# Substitutions in a minibinder against a Verrucomicrobiota nucleotidyltransferase

Target nucleotidyltransferase: MKNKHTILQIIRGIEPEIRDFGVANLWMFGSAARDETIIHDVDFLVEFVDRPSFMAFMNLKFFLEEKIGMPVDLFTKQSCPDRFMRRIKSDLLHVA

Starting minibinder, 81 residues: MNLSDEETRREIRRILRILQAIQEAIAEAFFDYAALAEAIKELVGDEDEELDEIEEAILRFQNRILDAGYRIIQRLEKLLQ

Predicted starting complex, target first:
């Protein structure tokens, strides 16, 4: 179980690897971004430079899980409806 | 095999190709959901808390399906090493 600060430190340390997956931007949202007392998983919104394949998407997801040591849900910016985006907007924290 | 049997390895590779194609088709369907959600918004309006919850559940469920397929692929690939 990690808190927001520790998760952000991990992400900063792996930024070059994140870029190697073809990531243009990465945001954290949800309970981790709000620094809730209990964080069970981490939500990320990702924007890829080019549309990813299934394997490329999942490789990034599991890479983040491995480095953070917590379950990750990964959402592409390109496929998220406007309603979902507006709902998470106040939580969005640009992390890479 | 006995699991080093060339016939068995060929069958595993065949299964991997089919499974990866299925998982790719599922991932591609993600992109169609955004267009559907926009169409629904035009019909019922932009402020519907129940629809917000349903949309998030669908997006999270897609994560579960893709996760399961990826893990099966990884296990089968490990058998070929």
């Amino acid at each position: 179980m990690k808190n927001k600060h520790t998760i952000l430190q991990i992400i900063r340390g792996i930024e070059p690897e994140i870029r190697d997956f073809g990531v243009a931007n990465l945001w954290m949202f949800g309970s981790a971004a709000r620094d809730e007392t209990i964080i069970h998983d981490v939500d990320f919104l990702v924007e890829f430079v080019d549309r990813p394949s299934f394997m490329a998407f999942m490789n990034l997801k599991f890479f983040l899980e491995e480095k953070i040591g917590m379950p990750v849900d990964l959402f592409t910016k390109q496929s998220c409806p406007d309603r979902f985006m507006r709902r998470i907007k106040s939580d969005l924290l640009h992390v890479a | 095999m006995n699991l080093s049997d060339e016939e068995t390895r060929r069958e595993i590779r065949r299964i991997l190709r089919i499974l990866q194609a299925i998982q790719e088709a599922i991932a591609e369907a993600f992109f169609d959901y955004a267009a559907l959600a926009e169409a629904i918004k035009e019909l019922v309006g932009d402020e519907d808390e129940e629809l917000d919850e349903i949309e998030e559940a669908i997006l999270r469920f897609q994560n579960r399906i893709l996760d399961a397929g990826y893990r099966i692929i990884q296990r089968l690939e490990k058998l070929l090493q």

The target site includes a hydrophobic helical face (F54, M55, F57, M58 and F62), acidic strand residues (D43 and D73), and a stretch from Q78 to R87 that mixes polar and nonpolar side chains. The binder meets it with two helices and their connecting loop. All structures and binding outcomes here are computed rather than measured.

## Q to W at position 23, R to H at position 60

Binder Q23 rests against target F54, while binder R60 forms salt bridges with target D43 and D73 and touches F75. Is this variant predicted to sacrifice binding strength?

Result: Yes, predicted strength falls, and the starting design remains the current lead. W23 still meets target F54, but H60 only grazes D73 and F75. The shorter, mostly neutral histidine probably cannot replace arginine's charge pairing, though either substitution could contribute.

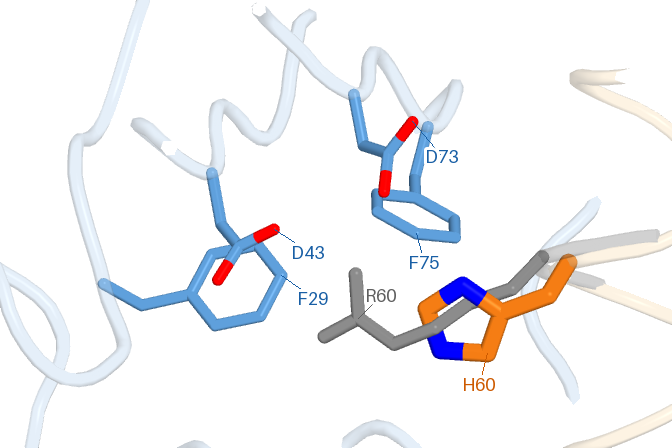
R to H at position 60, with the old side chain gray, the new one orange, and target D43, D73 and F75 blue. In every panel, a dashed line is a polar contact in that particular model; the text goes by what most predictions agree on, which may be fewer bonds.

## L to Y at position 51, E to I at position 55

Binder L51 brushes target R83, with which binder E55 forms a salt bridge. Do these substitutions tend to improve or spoil predicted binding?

Result: They seem to do neither, so the current lead stays. Y51 remains peripheral, and I55 lies against target P81 and R83. New nonpolar contact may offset the lost salt bridge.

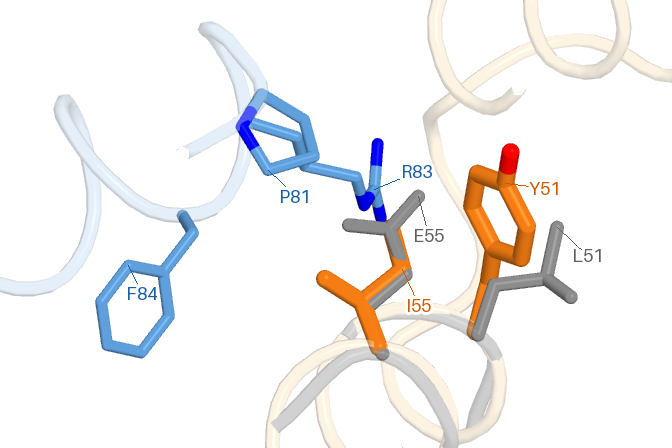
L to Y at position 51 and E to I at position 55, with target P81, R83 and F84.

## E to Y at position 56, L to R at position 66

Binder E56 touches target F84 and pairs with R87, while binder L66 sits among target F54, F57 and M58. Is this variant expected to hold the target more tightly?

Result: Seemingly not; its predicted grip loosens greatly, and it is dropped. The binder cannot be placed reliably, so its contacts are unknown. Burying a charge in the hydrophobic face is a plausible cause, as is removing the salt bridge.

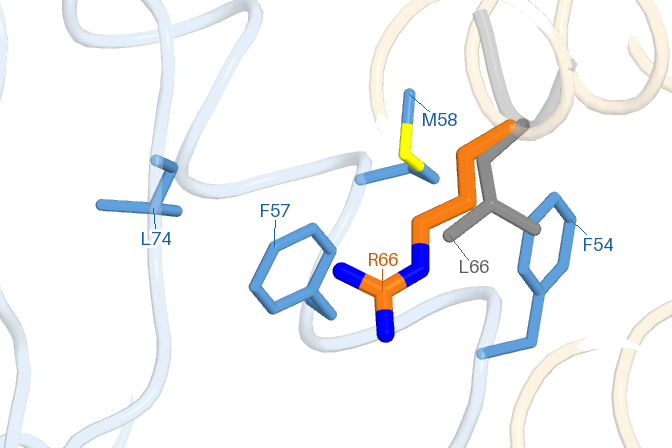
L to R at position 66, with target F54, F57, M58 and L74.

## Y to M at position 33, R to N at position 60

Binder Y33 touches target P81, and binder R60 bridges target D43 and D73. Does this variant lose predicted affinity?

Result: Yes, the predicted loss is large, and neither substitution is kept. No dependable bound arrangement emerges. Both variants lacking binder R60 fare worse, suggesting that its charge and reach matter, although neither changes it alone.

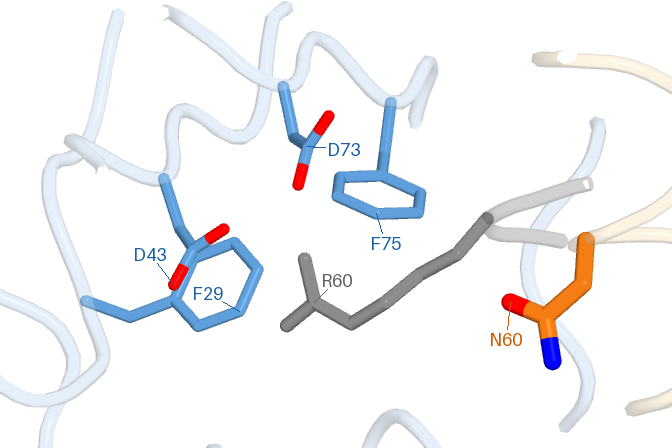
R to N at position 60, with target D43, D73 and F75.

## Q to M at position 23, E to Q at position 24

Binder Q23 and E24 both lie against target F54, and E24 also touches target S53 and hydrogen-bonds to the F54 backbone. Does this pair sacrifice computed binding strength?

Result: No, computed strength improves greatly, making this the current lead. M23 meets target F54, Q24 retains the hydrogen bond and S53 contact, and binder I73 gains target M55. Methionine may suit the aromatic ring better, and neutral glutamine may be easier to bury than glutamate, but their contributions cannot be separated.

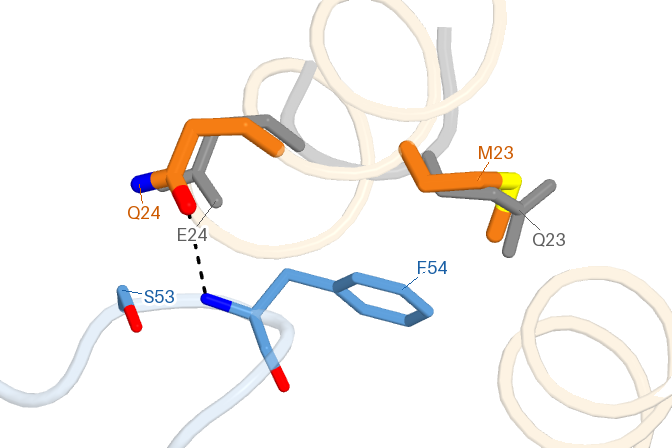
Q to M at position 23 and E to Q at position 24, with target S53 and F54.

## Q to M at position 24, E to V at position 49

Binder Q24 touches target S53 and bonds to the F54 backbone, while binder E49 only skims target R83. Does this variant improve or spoil modelled binding?

Result: It tends to spoil modelled binding and is set aside. M24 scarcely reaches target F54, V49 has no lasting contact, and binder F31 and I73 lose target R51 and M55, respectively. The missing hydrogen bond is a likely cause.

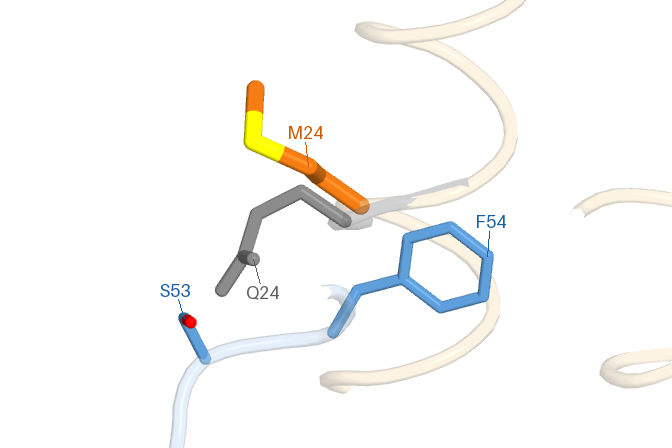
Q to M at position 24, with target S53 and F54.

## Q to H at position 24, F to L at position 31

Binder Q24 bonds to the backbone of target F54. Binder F31 touches target R51, P52, F57 and T76 and shares a backbone hydrogen bond with S79. Is a tighter hold predicted?

Result: Seemingly not; the predicted grip loosens, and the current lead stands. H24 loses the hydrogen bond, L31 shifts to target Q78 and S79, and nearby binder residues lose contacts with target R51 and F54. Either substitution may unsettle the binder's first helix, despite gains elsewhere.

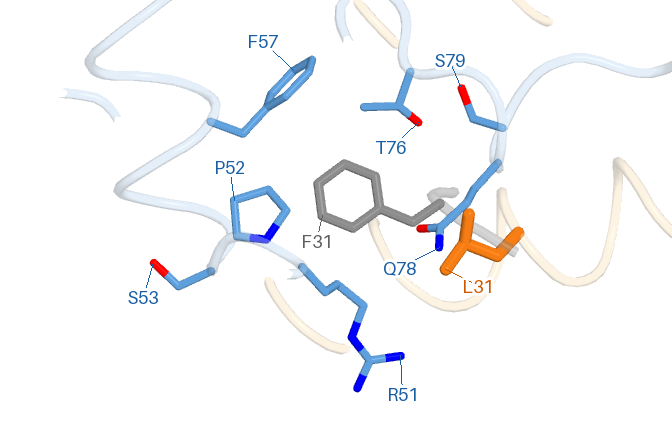
F to L at position 31, with target R51, P52, F57, T76, Q78 and S79.

## E to Q at position 47, I to V at position 73

Binder E47 grazes target R83, and binder I73 contacts target F54 and M55. Does this variant lose computed affinity?

Result: No, computed affinity is roughly preserved, though the variant is not adopted. Q47 makes no stable contact, and the smaller V73 keeps only target M55. Reaching F54 from here appears dispensable.

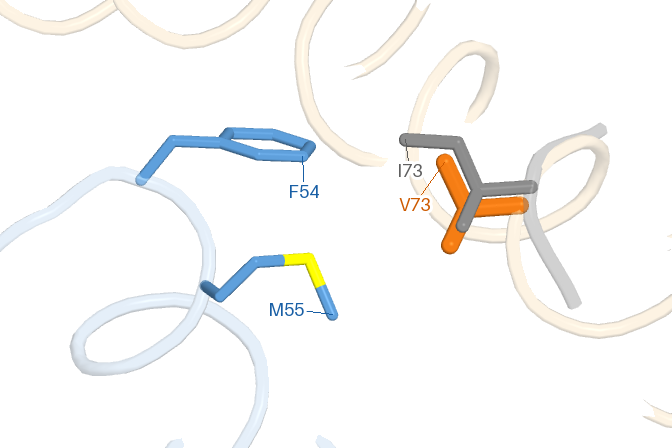
I to V at position 73, with target F54 and M55.

## M to F at position 23, I to V at position 73

Binder M23 and I73 both touch target F54, and I73 also reaches target M55. Is predicted binding strength sacrificed?

Result: Yes, predicted strength drops, so the current lead stays. F23 still meets target F54, and V73 again keeps only M55. Since V73 is tolerated in the previous variant, suspicion falls on F23, whose rigid ring may fit less well than flexible methionine.

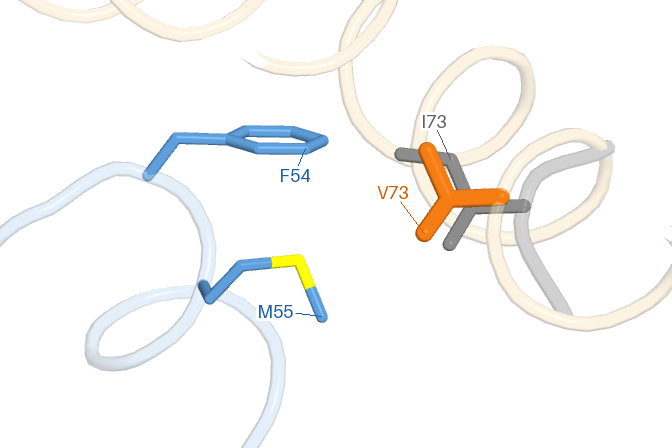
I to V at position 73, with target F54 and M55.

## A to F at position 27, K to L at position 41

Binder A27 touches target F54, while binder K41 sits near the likewise positive target R86. Do these substitutions improve or spoil predicted binding?

Result: They tend to improve predicted binding, and both join the current lead. F27 spreads across target P52, S53, F54 and F57, while binder F31 gives up P52 and F57. L41 rests against target R83. Broader hydrophobic coverage and relief of charge repulsion may both help.

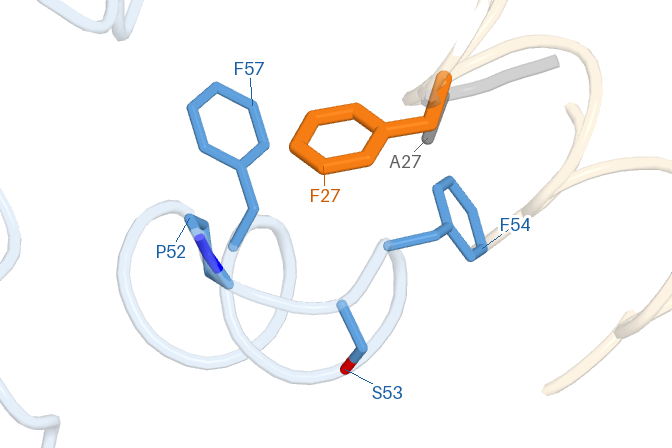
A to F at position 27, with target P52, S53, F54 and F57.

## F to E at position 31, D to S at position 48

Binder F31 now touches target R51, Q78 and S79, and the backbone of binder D48 hydrogen-bonds to target R83. Does the modelled variant hold on more tightly?

Result: Seemingly yes; its predicted grip tightens, and it becomes the current lead. E31 touches target Q78 and takes over the R51 salt bridge from binder E28. S48 keeps its backbone bond to target R83, and binder E47 adds another, although binder L59 and R60 lose target F75. The new charge pairing or a better-seated loop could explain the gain.

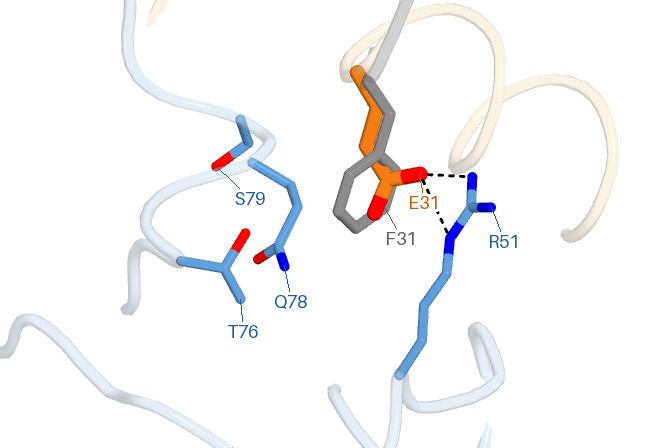
F to E at position 31, with target R51, T76, Q78 and S79.

## E to G at position 38, E to D at position 42

Binder E38 lies against the similarly negative target D82, while binder E42 has no consistent partner. Is predicted affinity lost?

Result: No, predicted affinity stays about level, and the current lead is unchanged. G38 just brushes target P81, D42 remains unengaged, and binder E47 loses its backbone bond to target R83. Reduced repulsion may be cancelled by lost contact or glycine's poor fit in helices.

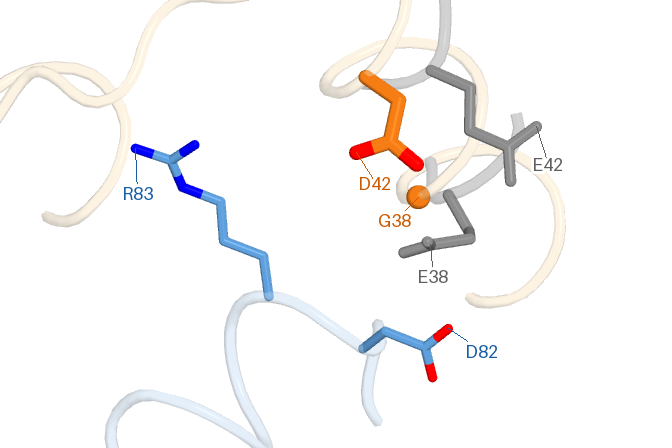
E to G at position 38 and E to D at position 42, with target D82 and R83.

## E to D at position 53, R to K at position 75

Neither binder E53 nor binder R75 steadily touches the target. Does this variant sacrifice modelled binding strength?

Result: No, modelled strength is about the same, and neither substitution is carried forward. D53 gains a salt bridge to target R87 as binder D52 loses its own, probably an even trade. K75 still has no steady partner.

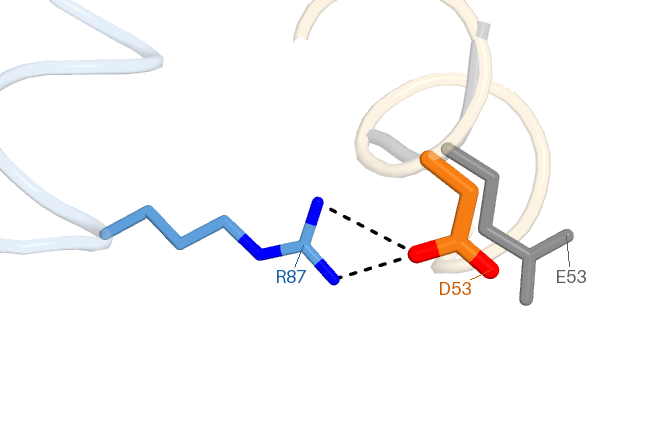
E to D at position 53, with target R87.

## F to L at position 27, L to R at position 59

Binder F27 covers target P52, S53, F54 and F57, and binder L59 sits against target P81 and F84. Does this pair improve or spoil computed binding?

Result: It spoils computed binding severely and is discarded. L27 reaches only target F54, R59 lies against target F75 and F84, and binder E56 loses F84. Reduced coverage and a charge among nonpolar rings are both plausible penalties.

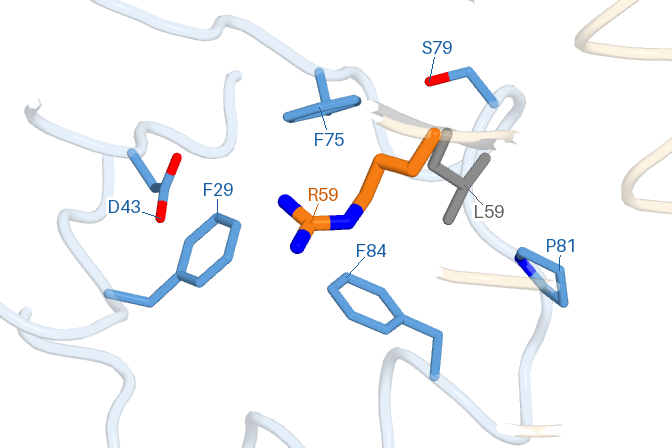
L to R at position 59, with target F75, P81 and F84.

## F to Y at position 30, D to Q at position 67

Binder F30 has no regular target contact, while binder D67 forms a salt bridge with target K61. Is this variant expected to grip more tightly?

Result: Seemingly not; its predicted hold weakens, so the current lead remains. Y30 skims target S79, Q67 hydrogen-bonds to target K61 and touches F62, and binder R71 loses F62. A neutral hydrogen bond may be a poor replacement for the charge pair, though Y30 could share the blame.

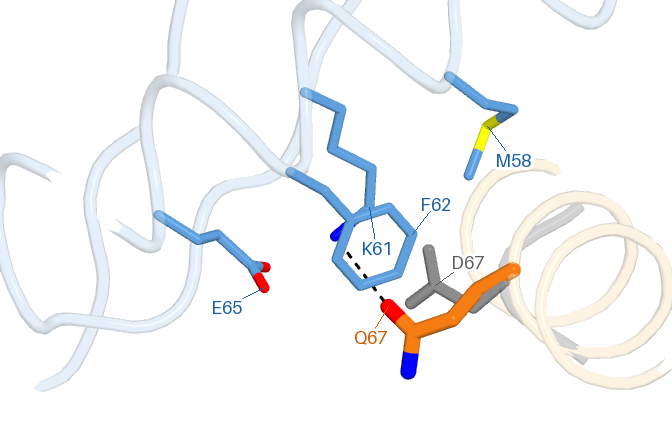
D to Q at position 67, with target K61 and F62.

## E to G at position 38, A to R at position 57

Binder E38 abuts target D82, and binder A57 makes no sustained contact. Does this variant lose predicted affinity?

Result: No, predicted affinity is essentially preserved, and the current lead is retained. Neither G38 nor R57 engages the target steadily. Removing the like-charge contact with glycine again appears to bring no net benefit.

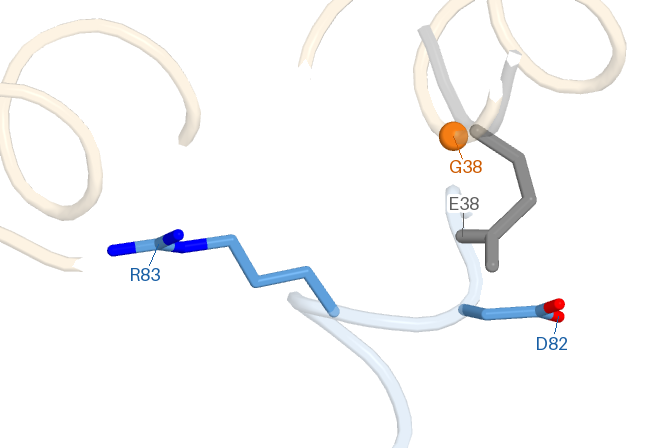
E to G at position 38, with target D82 and R83.

## The final design and what the target wants

The best design carries M23, Q24, F27, E31, L41 and S48. It is predicted to bind far better than the starting design, with a confidently modelled interface.

Final minibinder: MNLSDEETRREIRRILRILQAIMQAIFEAFEDYAALAEAILELVGDESEELDEIEEAILRFQNRILDAGYRIIQRLEKLLQ

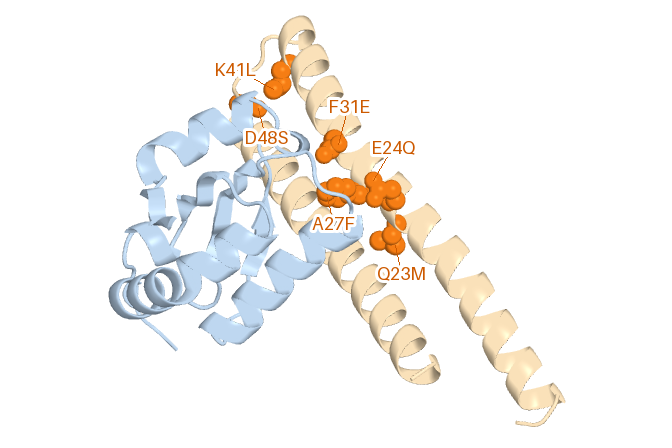
The final complex, with the target pale blue, the binder pale orange, and side chains that differ from the start as orange spheres.

The predictions favor nonpolar cover for the target face around F54, supplied by flexible M23, aromatic F27, and the original L66 and Y70 of the binder. They also favor leucine at binder positions 41 and 59, against target P81, R83 and F84. Because the substitutions come in pairs, these individual preferences are inferences.

Around that core, the favored design matches polar partners. Binder Q24 bonds to the backbone of target F54, and the binder's loop backbone holds target R83. Binder E31 pairs with target R51, binder R60 with target D43 and D73, binder D67 with target K61, and binder D52 and E56 with target R87.

The predictions argue against large rings at binder position 23, losing the hydrogen bond at 24, shrinking 27, placing arginine at 59 or 66, and removing the charge at 60 or 67. The substitutions tried at binder positions 38, 42, 47, 51, 53, 55, 57, 73 and 75 appear to matter little.